# Reading a nanobody interface, edit by edit

The target is an ArnR1-like winged helix-turn-helix domain-containing protein from the TACK group.

Target sequence: MKKYRSKLKIMSDMLSIIASEGRAGPTKIMYGANLSHERLVRYLNELEERGLIKEVKVEERSFYELTDKGSSFLTELRKLEAFAKAFGVEL

Starting nanobody, numbered sequentially along the chain: QVQLVESGGGLVQAGGSLRLSCAASERLSSLYALGWFRQAPGKEREFVAAIKVAGGSTDYADSVKGRFTISRDNNKNTISLQMNSLKPEDTAVYYCAAYGLFRRRYSAEEAAHWGQGTQVTVSS

Predicted starting complex, target first:
């Protein structure tokens, strides 16, 4: 049975990929977070608008990095996920 | 699959103003950027202006800076081009373009979707 991820889980997956790489291009985020092109762009736009990631141009190519706010957000989200899991609840 | 429809073109005297609009079939939040190109008879299509969806940063061709203003309305899935102080050399077919993923600069080759164009004619 295929399970759909919550918006929050999708954002967590994307931020985790960026964190693990230091910076990540759109294609890496798309495949690593298992997103369609349309969903990738939509979530990148939202994360950037909320100040959780920033776009960095390197040799005219786009990459994304976590901001300080984004790093803090991911850290707190992982704590919440761990806490919920201890009670048998998956976020 | 994204459809773009331009409107607002027409005939105007030099020094006048026009406002072009471009309606997208999808939410603008599903696109990286949108912009305007123009093509005069016998010339190649040239960049006019673009706006990035996230954050709204803009870019303009030198020939239109200070005269043209690009804006977006995510709630209406439209972008607009306010064109002031129009000159005869602004005469062209104006095309709306959209970018699904950023690859490099706002070039015609990198645009993923195009509108049909709207004619702007500036008389002396």
């Amino acid at each position: 049975m295929k399970k759909y991820r919550s918006k929050l889980k999708i954002m967590s997956d994307m931020l985790s990929i960026i964190a693990s790489e230091g910076r990540a291009g759109p294609t890496k985020i798309m495949y690593g977070a298992n997103l369609s092109h349309e969903r990738l762009v939509r979530y990148l736009n939202e994360l950037e608008e909320r100040g959780l990631i920033k776009e960095v141009k390197v040799e005219e190519r786009s990459f994304y990095e976590l901001t300080d706010k984004g790093s803090s957000f991911l850290t707190e989200l992982r704590k919440l996920e761990a806490f919920a899991k201890a009670f048998g609840v998956e976020l | 699959q994204v459809q773009l429809v331009e409107s607002g073109g027409g005939l105007v005297q030099a020094g006048g103003s026009l406002r072009l609009s471009c309606a997208a079939s999808e939410r603008l939040s599903s696109l990286y950027a949108l912009g305007w190109f123009r093509q005069a008879p016998g010339k190649e299509r040239e960049f006019v202006a673009a706006i990035k969806v996230a954050g709204g940063s803009t870019d303009y061709a030198d020939s239109v800076k200070g005269r043209f203003t690009i804006s977006r309305d995510n709630n209406k899935n439209t972008i607009s081009l306010q064109m002031n102080s129009l000159k005869p050399e602004d005469t062209a077919v104006y095309y709306c373009a959209a970018y699904g993923l950023f690859r490099r600069r706002y070039s015609a080759e990198e645009a993923a979707h195009w509108g049909q164009g709207t004619q702007v004619t500036v008389s002396s």

Every structure and outcome here is computed, so each verdict reflects a prediction and not a measurement.

## CDR3 and CDR2

Does F102I weaken binding? The binder's F102, in CDR3, rests against the target's K57 and S62. Yes, it is predicted to, so the starting design remains the parent sequence, the best so far and the base for the next round. Isoleucine touches the target's P26 and V41 instead, while binder L101 loses V41, suggesting that the neighbors compete for the same surface.

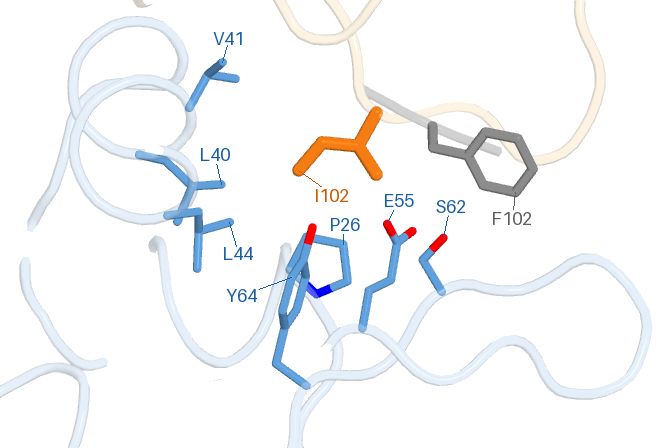
F102I near target P26, V41 and S62, with the old side chain gray, the new one orange and target residues blue. Dashes in these pictures mark polar contacts in a single prediction; the text counts only contacts that most of the models share.

What is A54G/L101P likely to do to binding? In CDR2, A54 lies against the target's N45 and E48; in CDR3, L101 covers the target's P26, H37 and V41. Likely enhance it, and both edits enter the parent sequence. Glycine only grazes the target, and proline keeps just V41. Meanwhile, binder Y32 leaves target E55 to settle against L44 and hydrogen-bond with E48 and Y64. That rearrangement may explain the gain, though this round cannot separate the edits.

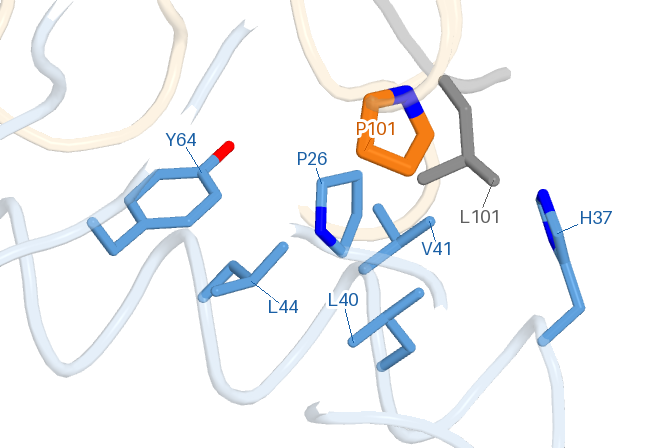
L101P beside target P26, H37, V41 and L44.

## CDR1 along the target helix

Does S29L disrupt the binder's association with the target? S29, in CDR1, makes a backbone hydrogen bond to target N45. Yes, predicted association suffers badly, and the edit is dropped. The variant cannot be placed reliably on the target, so contacts offer no explanation. A greasy side chain may be ill suited to this polar spot.

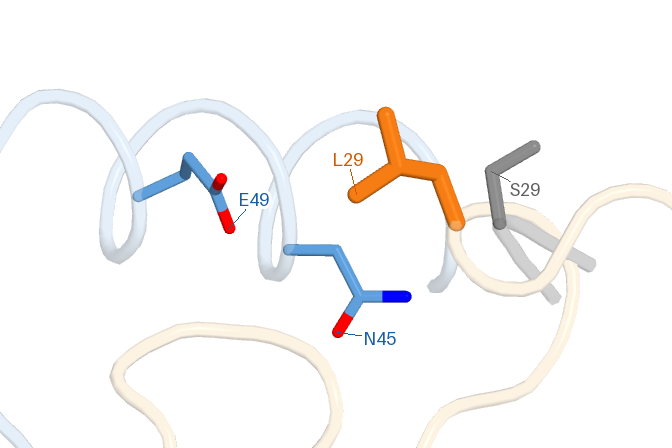
S29L near target N45 and E49.

Is S29P/Y32F an upgrade? Binder S29 bonds to target N45, while binder Y32 leans on target L44 and hydrogen-bonds with E48 and Y64. No, it is a steep predicted downgrade, with no trustworthy bound structure. Proline restricts the backbone and phenylalanine lacks tyrosine's hydroxyl, so either could be responsible.

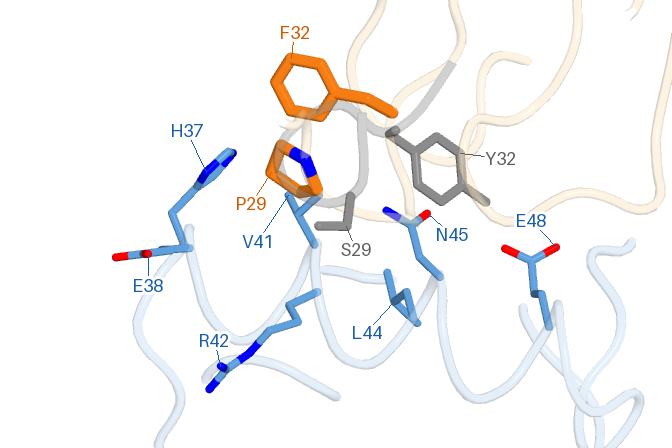
S29P/Y32F laid onto the earlier design's pose, near target L44, N45 and E48.

## CDR3 and its neighboring loops

Does F102W weaken binding? In the current parent sequence, binder F102 has moved to sit among the target's P26, T27, M30, H37 and L40. No, it strengthens predicted binding and is carried forward. Tryptophan covers the same largely nonpolar patch and adds a hydrogen bond to target T27, so its larger ring and NH donor probably both help. Binder P101 also reaches target P26, and binder R103 gains a backbone hydrogen bond to target K57.

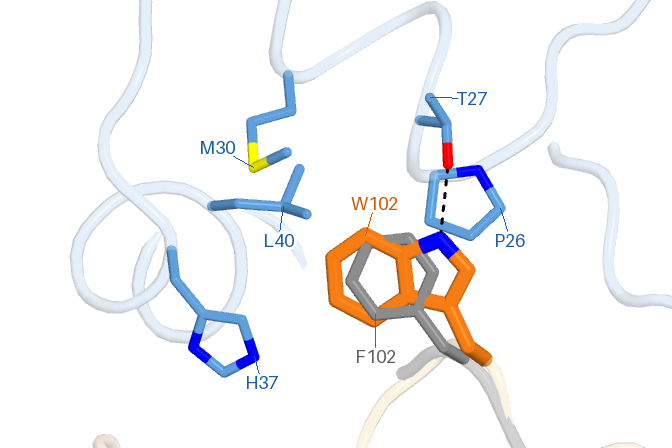
F102W among target P26, T27, M30, H37 and L40.

What is G54K/R105K likely to do to binding? Binder G54 skims the target's N45, E48 and E49, and R105 in CDR3 has no consistent partner. Likely diminish it greatly, so neither edit stays. No dependable pose emerges. Lysine looks attractive beside glutamates, but the loop may need glycine's small size or flexibility, and an effect of R105K cannot be excluded.

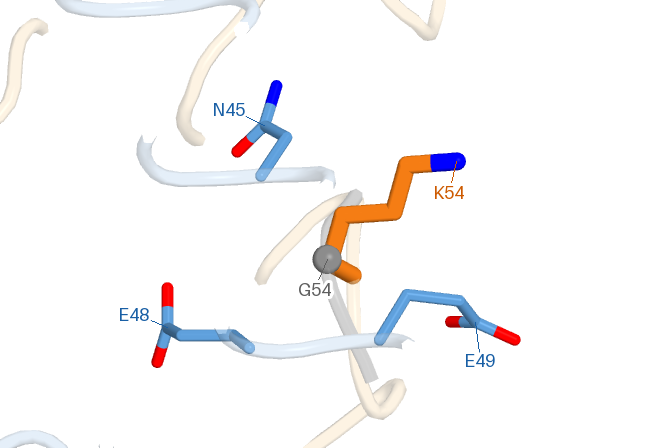
G54K beside target N45, E48 and E49.

Does S29Y/R103K disrupt association? Binder S29 bonds to target N45. R103, in CDR3, forms a salt bridge with target E55 and hydrogen bonds with S62 and, through the backbone, K57, whose like charge is close by. Yes, predicted association is severely disrupted, leaving no credible pose. Bulk at position 29, the loss of arginine's guanidinium group, or both may be the cause.

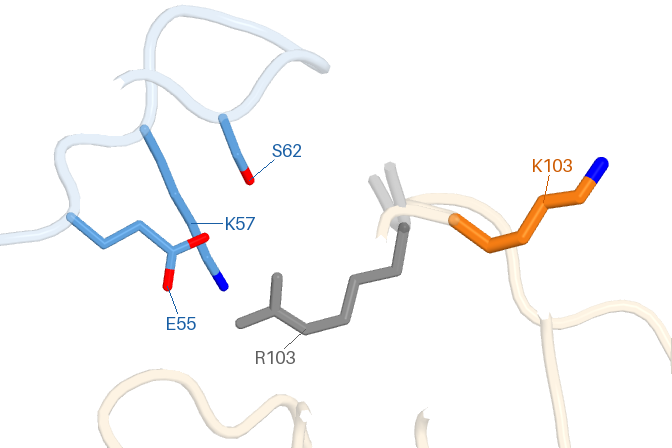
R103K near target E55, K57 and S62.

## CDR1 around target L44 and N45

Is L31Y/Y32F an upgrade? Binder L31 makes a backbone hydrogen bond to target N45, and binder Y32 touches target L44 and Y64 while bonding to E48 and Y64. No, it is a large predicted downgrade. The backbone bond and ring contacts survive, but the hydroxyl's bonds vanish, and binder R103 loses its hydrogen bonds to target K57 and S62. The missing hydroxyl is a plausible cause, although L31Y may contribute.

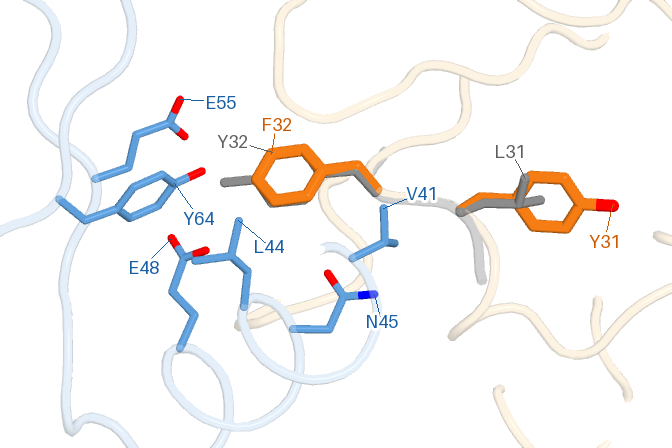
L31Y/Y32F near target L44, N45, E48 and Y64.

Does S29Q/L31I weaken binding? Both binder residues hold target N45 through backbone hydrogen bonds. No, modelled binding strengthens, and the pair joins the parent sequence. The same bonds persist, so the contacts do not explain the gain. Polar glutamine may suit position 29 better than leucine, proline or tyrosine, or branched isoleucine may steady the loop.

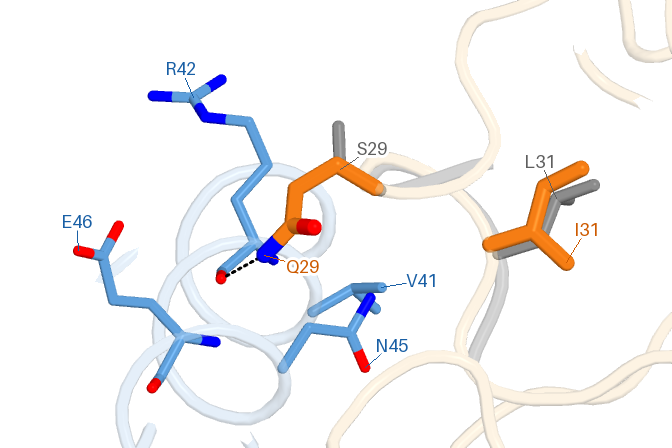
S29Q/L31I beside target V41, R42, N45 and E46.

## Across the target's helix and strands

What is Y32L/R103N likely to do to binding? Binder Y32 engages target L44, E48 and Y64, and binder R103 engages target E55, K57 and S62. Likely diminish it, so the parent sequence stands. Leucine meets target V41 and L44 without hydrogen bonds, and asparagine finds no lasting partner. Other contacts shift, including a new salt bridge from binder D59 to target K57, but apparently cannot repay the polar interactions lost.

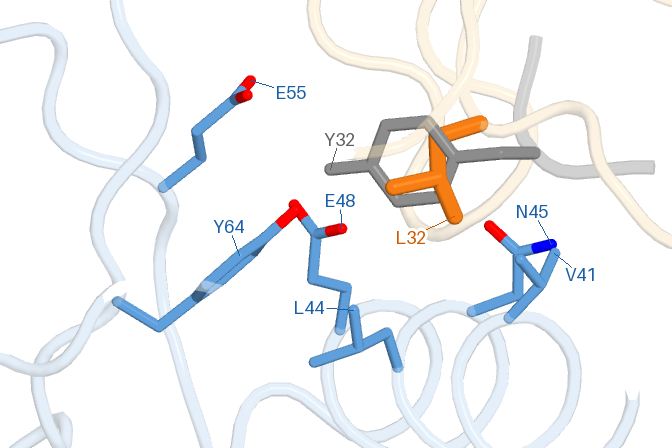
Y32L near target V41, L44, E48 and Y64.

Does S30W/R103K disrupt association? S30, in CDR1, only brushes the target's V41, R42 and N45, while binder R103 bonds with target E55, K57 and S62. Yes, association is predicted to suffer. Tryptophan reaches target E38, but lysine loses arginine's bonds while staying near the positive K57. Charge alone seems insufficient at position 103, though the tryptophan may share the blame.

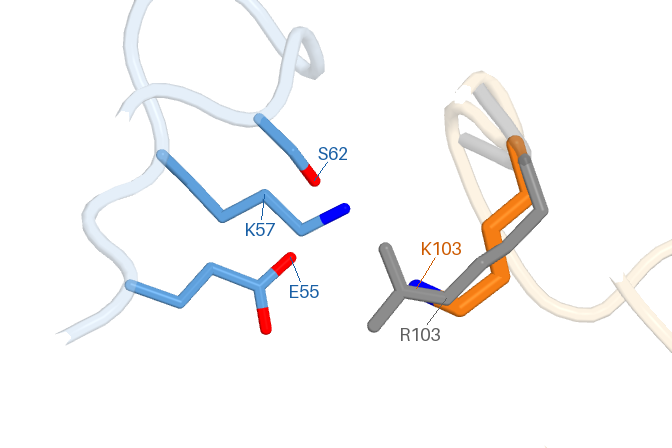
R103K beside target E55, K57 and S62.

Is S30N/P101F an upgrade? Binder S30 makes only glancing contact, whereas binder P101 now nestles against target P26, V41 and L44. No, it is a severe predicted downgrade, and the binder's placement becomes uncertain. Phenylalanine may crowd the site or release a loop shape that proline holds, but its effect is not separated from that of S30N.

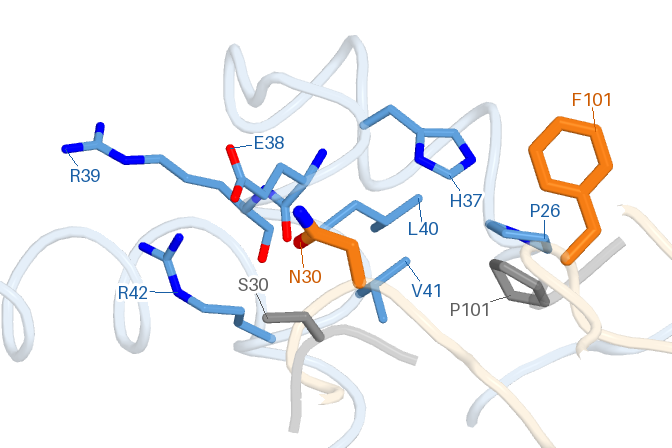
S30N/P101F laid onto the earlier design's pose, near target P26, E38, V41 and R42.

Does Y32K/G55F weaken binding? Binder Y32 sits on target L44 and bonds to E48 and Y64; G55, in CDR2, makes a backbone hydrogen bond to target E49. Yes, predicted binding falls sharply, with no reliable complex to inspect. Losing the aromatic ring at position 32 could hurt, as could forcing one into the CDR2 loop.

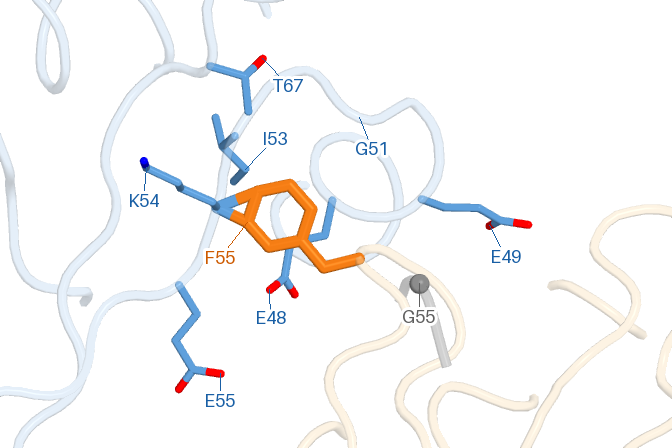
G55F near target E48, E49, I53 and K54.

What is Y32N likely to do to binding? This edit alone replaces the binder tyrosine that links target L44, E48 and Y64. Likely diminish it, and tyrosine stays. Asparagine still bonds to target Y64 but loses L44 and E48, and binder Q29, P101 and R103 also shed contacts. A short polar group apparently cannot match a ring tipped with a hydroxyl.

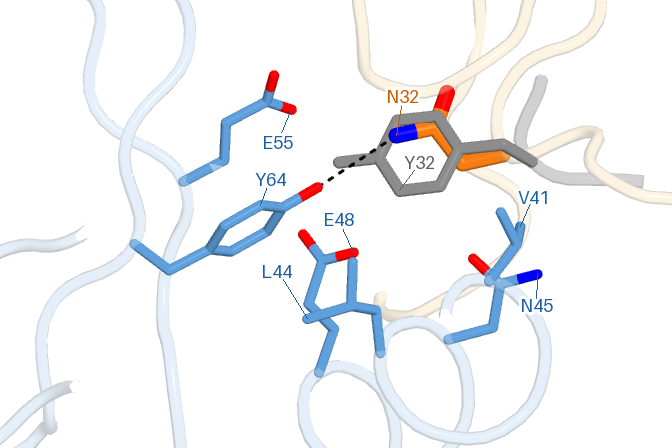
Y32N beside target L44, E48 and Y64.

## The early part of CDR1

Does S30L disrupt association? Binder S30 lies just within reach of target V41, R42 and N45. No, predicted association is essentially unaffected, and the parent sequence keeps serine. Leucine settles against target E38 and R42, but these charged residues probably offer a nonpolar side chain little reward.

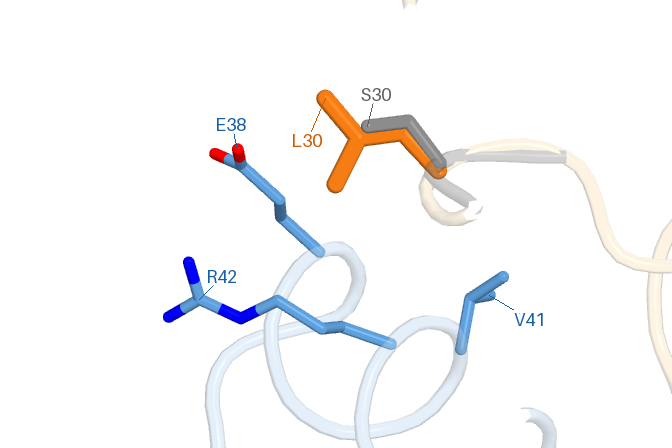
S30L near target E38, V41 and R42.

Is L28S an upgrade? Binder L28 scarcely reaches target N45. No, it is more of a predicted sidegrade and is not kept. Serine makes no persistent contact. Binder Y32 gains packing against target E48 while binder Q29 loses its bond to target N45, changes that may offset each other.

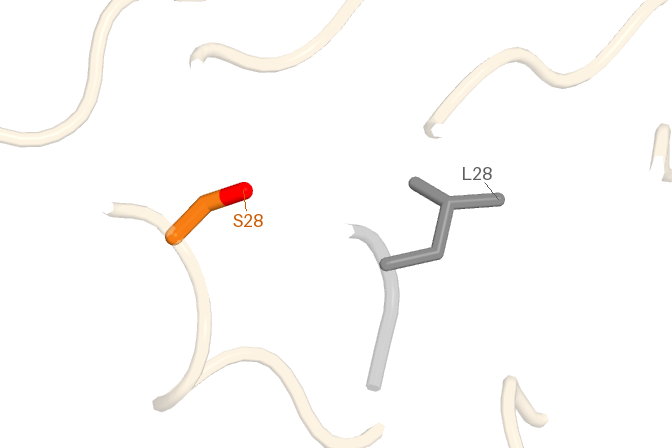
L28S with the old binder laid onto the new pose and no target residue close enough to draw.

## The aromatic position in CDR3

Does W102F weaken binding? Binder W102 covers target P26, M30, H37 and L40 and hydrogen-bonds to T27. Yes, it is predicted to, so tryptophan stays. Phenylalanine occupies the same patch without that bond. Binder P101 also loses target P26, and binder R103 loses its backbone bond to target K57. This mirrors F102W and suggests that tryptophan helps seat the surrounding loop.

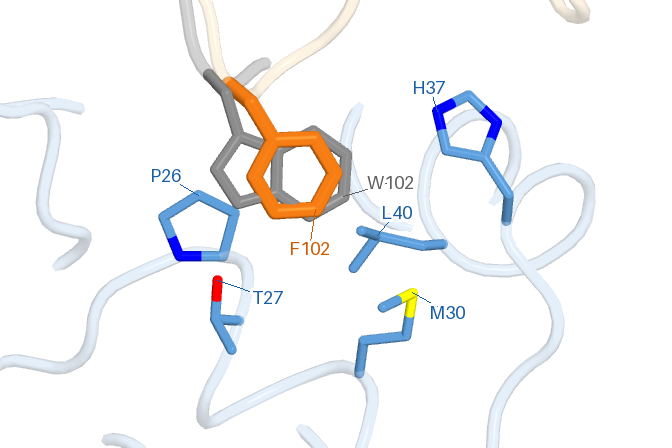
W102F among target P26, T27, M30, H37 and L40.

## From the CDR1 edge to CDR2 and CDR3

What is L28F likely to do to binding? Binder L28 has only its faint contact with target N45. Likely nothing, and the parent sequence is unchanged. Phenylalanine finds no stable partner, and binder Y32 and Q29 change contacts as they do with L28S. Since small and bulky replacements fare alike, this side chain probably contributes little.

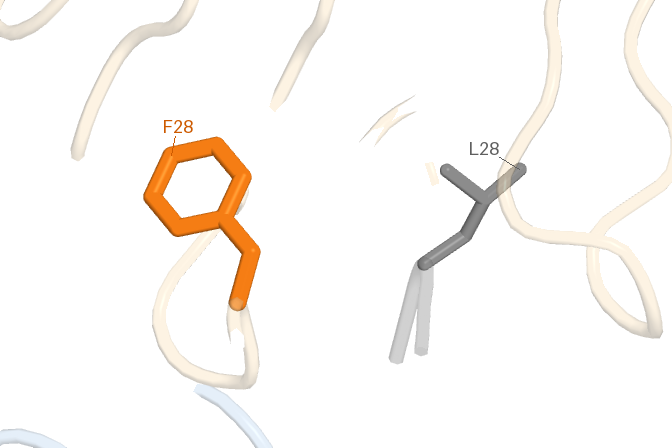
L28F with the old binder laid onto the new pose and no target residue near enough to show.

Does G54A/W102F disrupt association? Binder G54 grazes target N45, E48 and E49, and binder W102 fills the patch around target M30 while bonding to T27. Yes, predicted association is strongly disrupted, more than by W102F alone. Phenylalanine again lacks the T27 bond, and alanine presses on target N45 and E48. Binder Y32 abandons target L44, E48 and Y64 for E55 and S62. The comparison points to alanine for the extra loss: even a methyl group appears enough to displace the tyrosine.

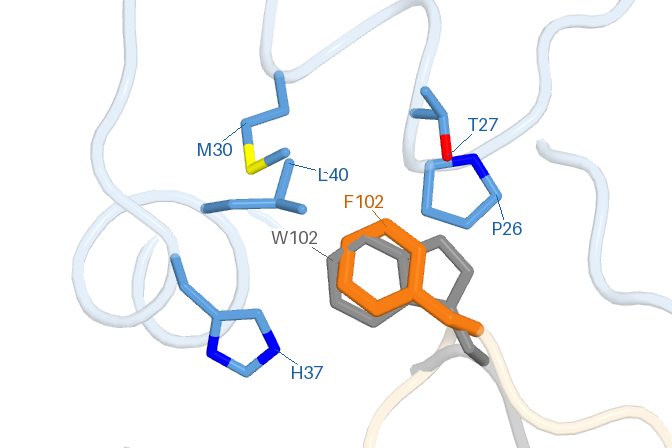
W102F beside target P26, T27, M30, H37 and L40.

## The whole interface

The best design carries S29Q/L31I/A54G/L101P/F102W. It is predicted to bind far better than the start, with a confidently modelled interface.

Final sequence: QVQLVESGGGLVQAGGSLRLSCAASERLQSIYALGWFRQAPGKEREFVAAIKVGGGSTDYADSVKGRFTISRDNNKNTISLQMNSLKPEDTAVYYCAAYGPWRRRYSAEEAAHWGQGTQVTVSS

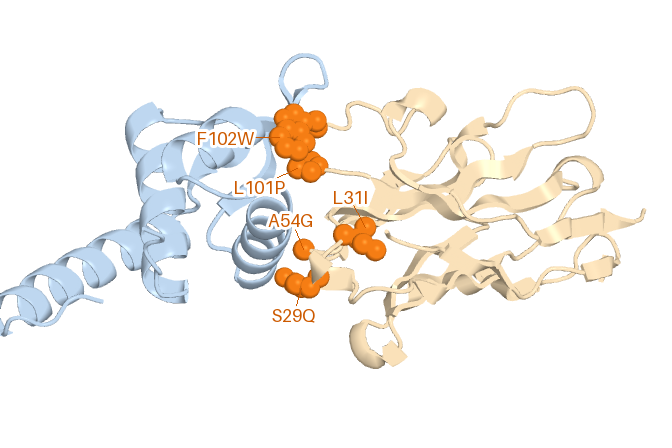
The final complex, with the target pale blue, the binder pale orange and side chains that differ from the start as orange spheres.

In CDR3, the predictions favor tryptophan at binder position 102, covering the target's P26, M30, H37 and L40 and bonding to T27. They also appear to favor compact proline at 101 against target P26, V41 and L44, and arginine at 103 reaching target E55 and S62, although those positions change only in paired edits.

In CDR1 and CDR2, they favor tyrosine at 32, with its ring on target L44 and its hydroxyl toward E48 and Y64, and glycine at 54, which seems to permit that arrangement. Binder Q29 and I31 are favored as a pair beside target N45. Binder K52 and framework R72, never edited, supply salt bridges, the former to target E48 and E55 and the latter to E49.

The predictions argue against leucine at binder position 29, smaller residues at 102, any side chain at 54 and replacing Y32, and more tentatively against bulk at 55 or 101. Positions 28 and 30 tolerate the single edits tried but gain nothing from them.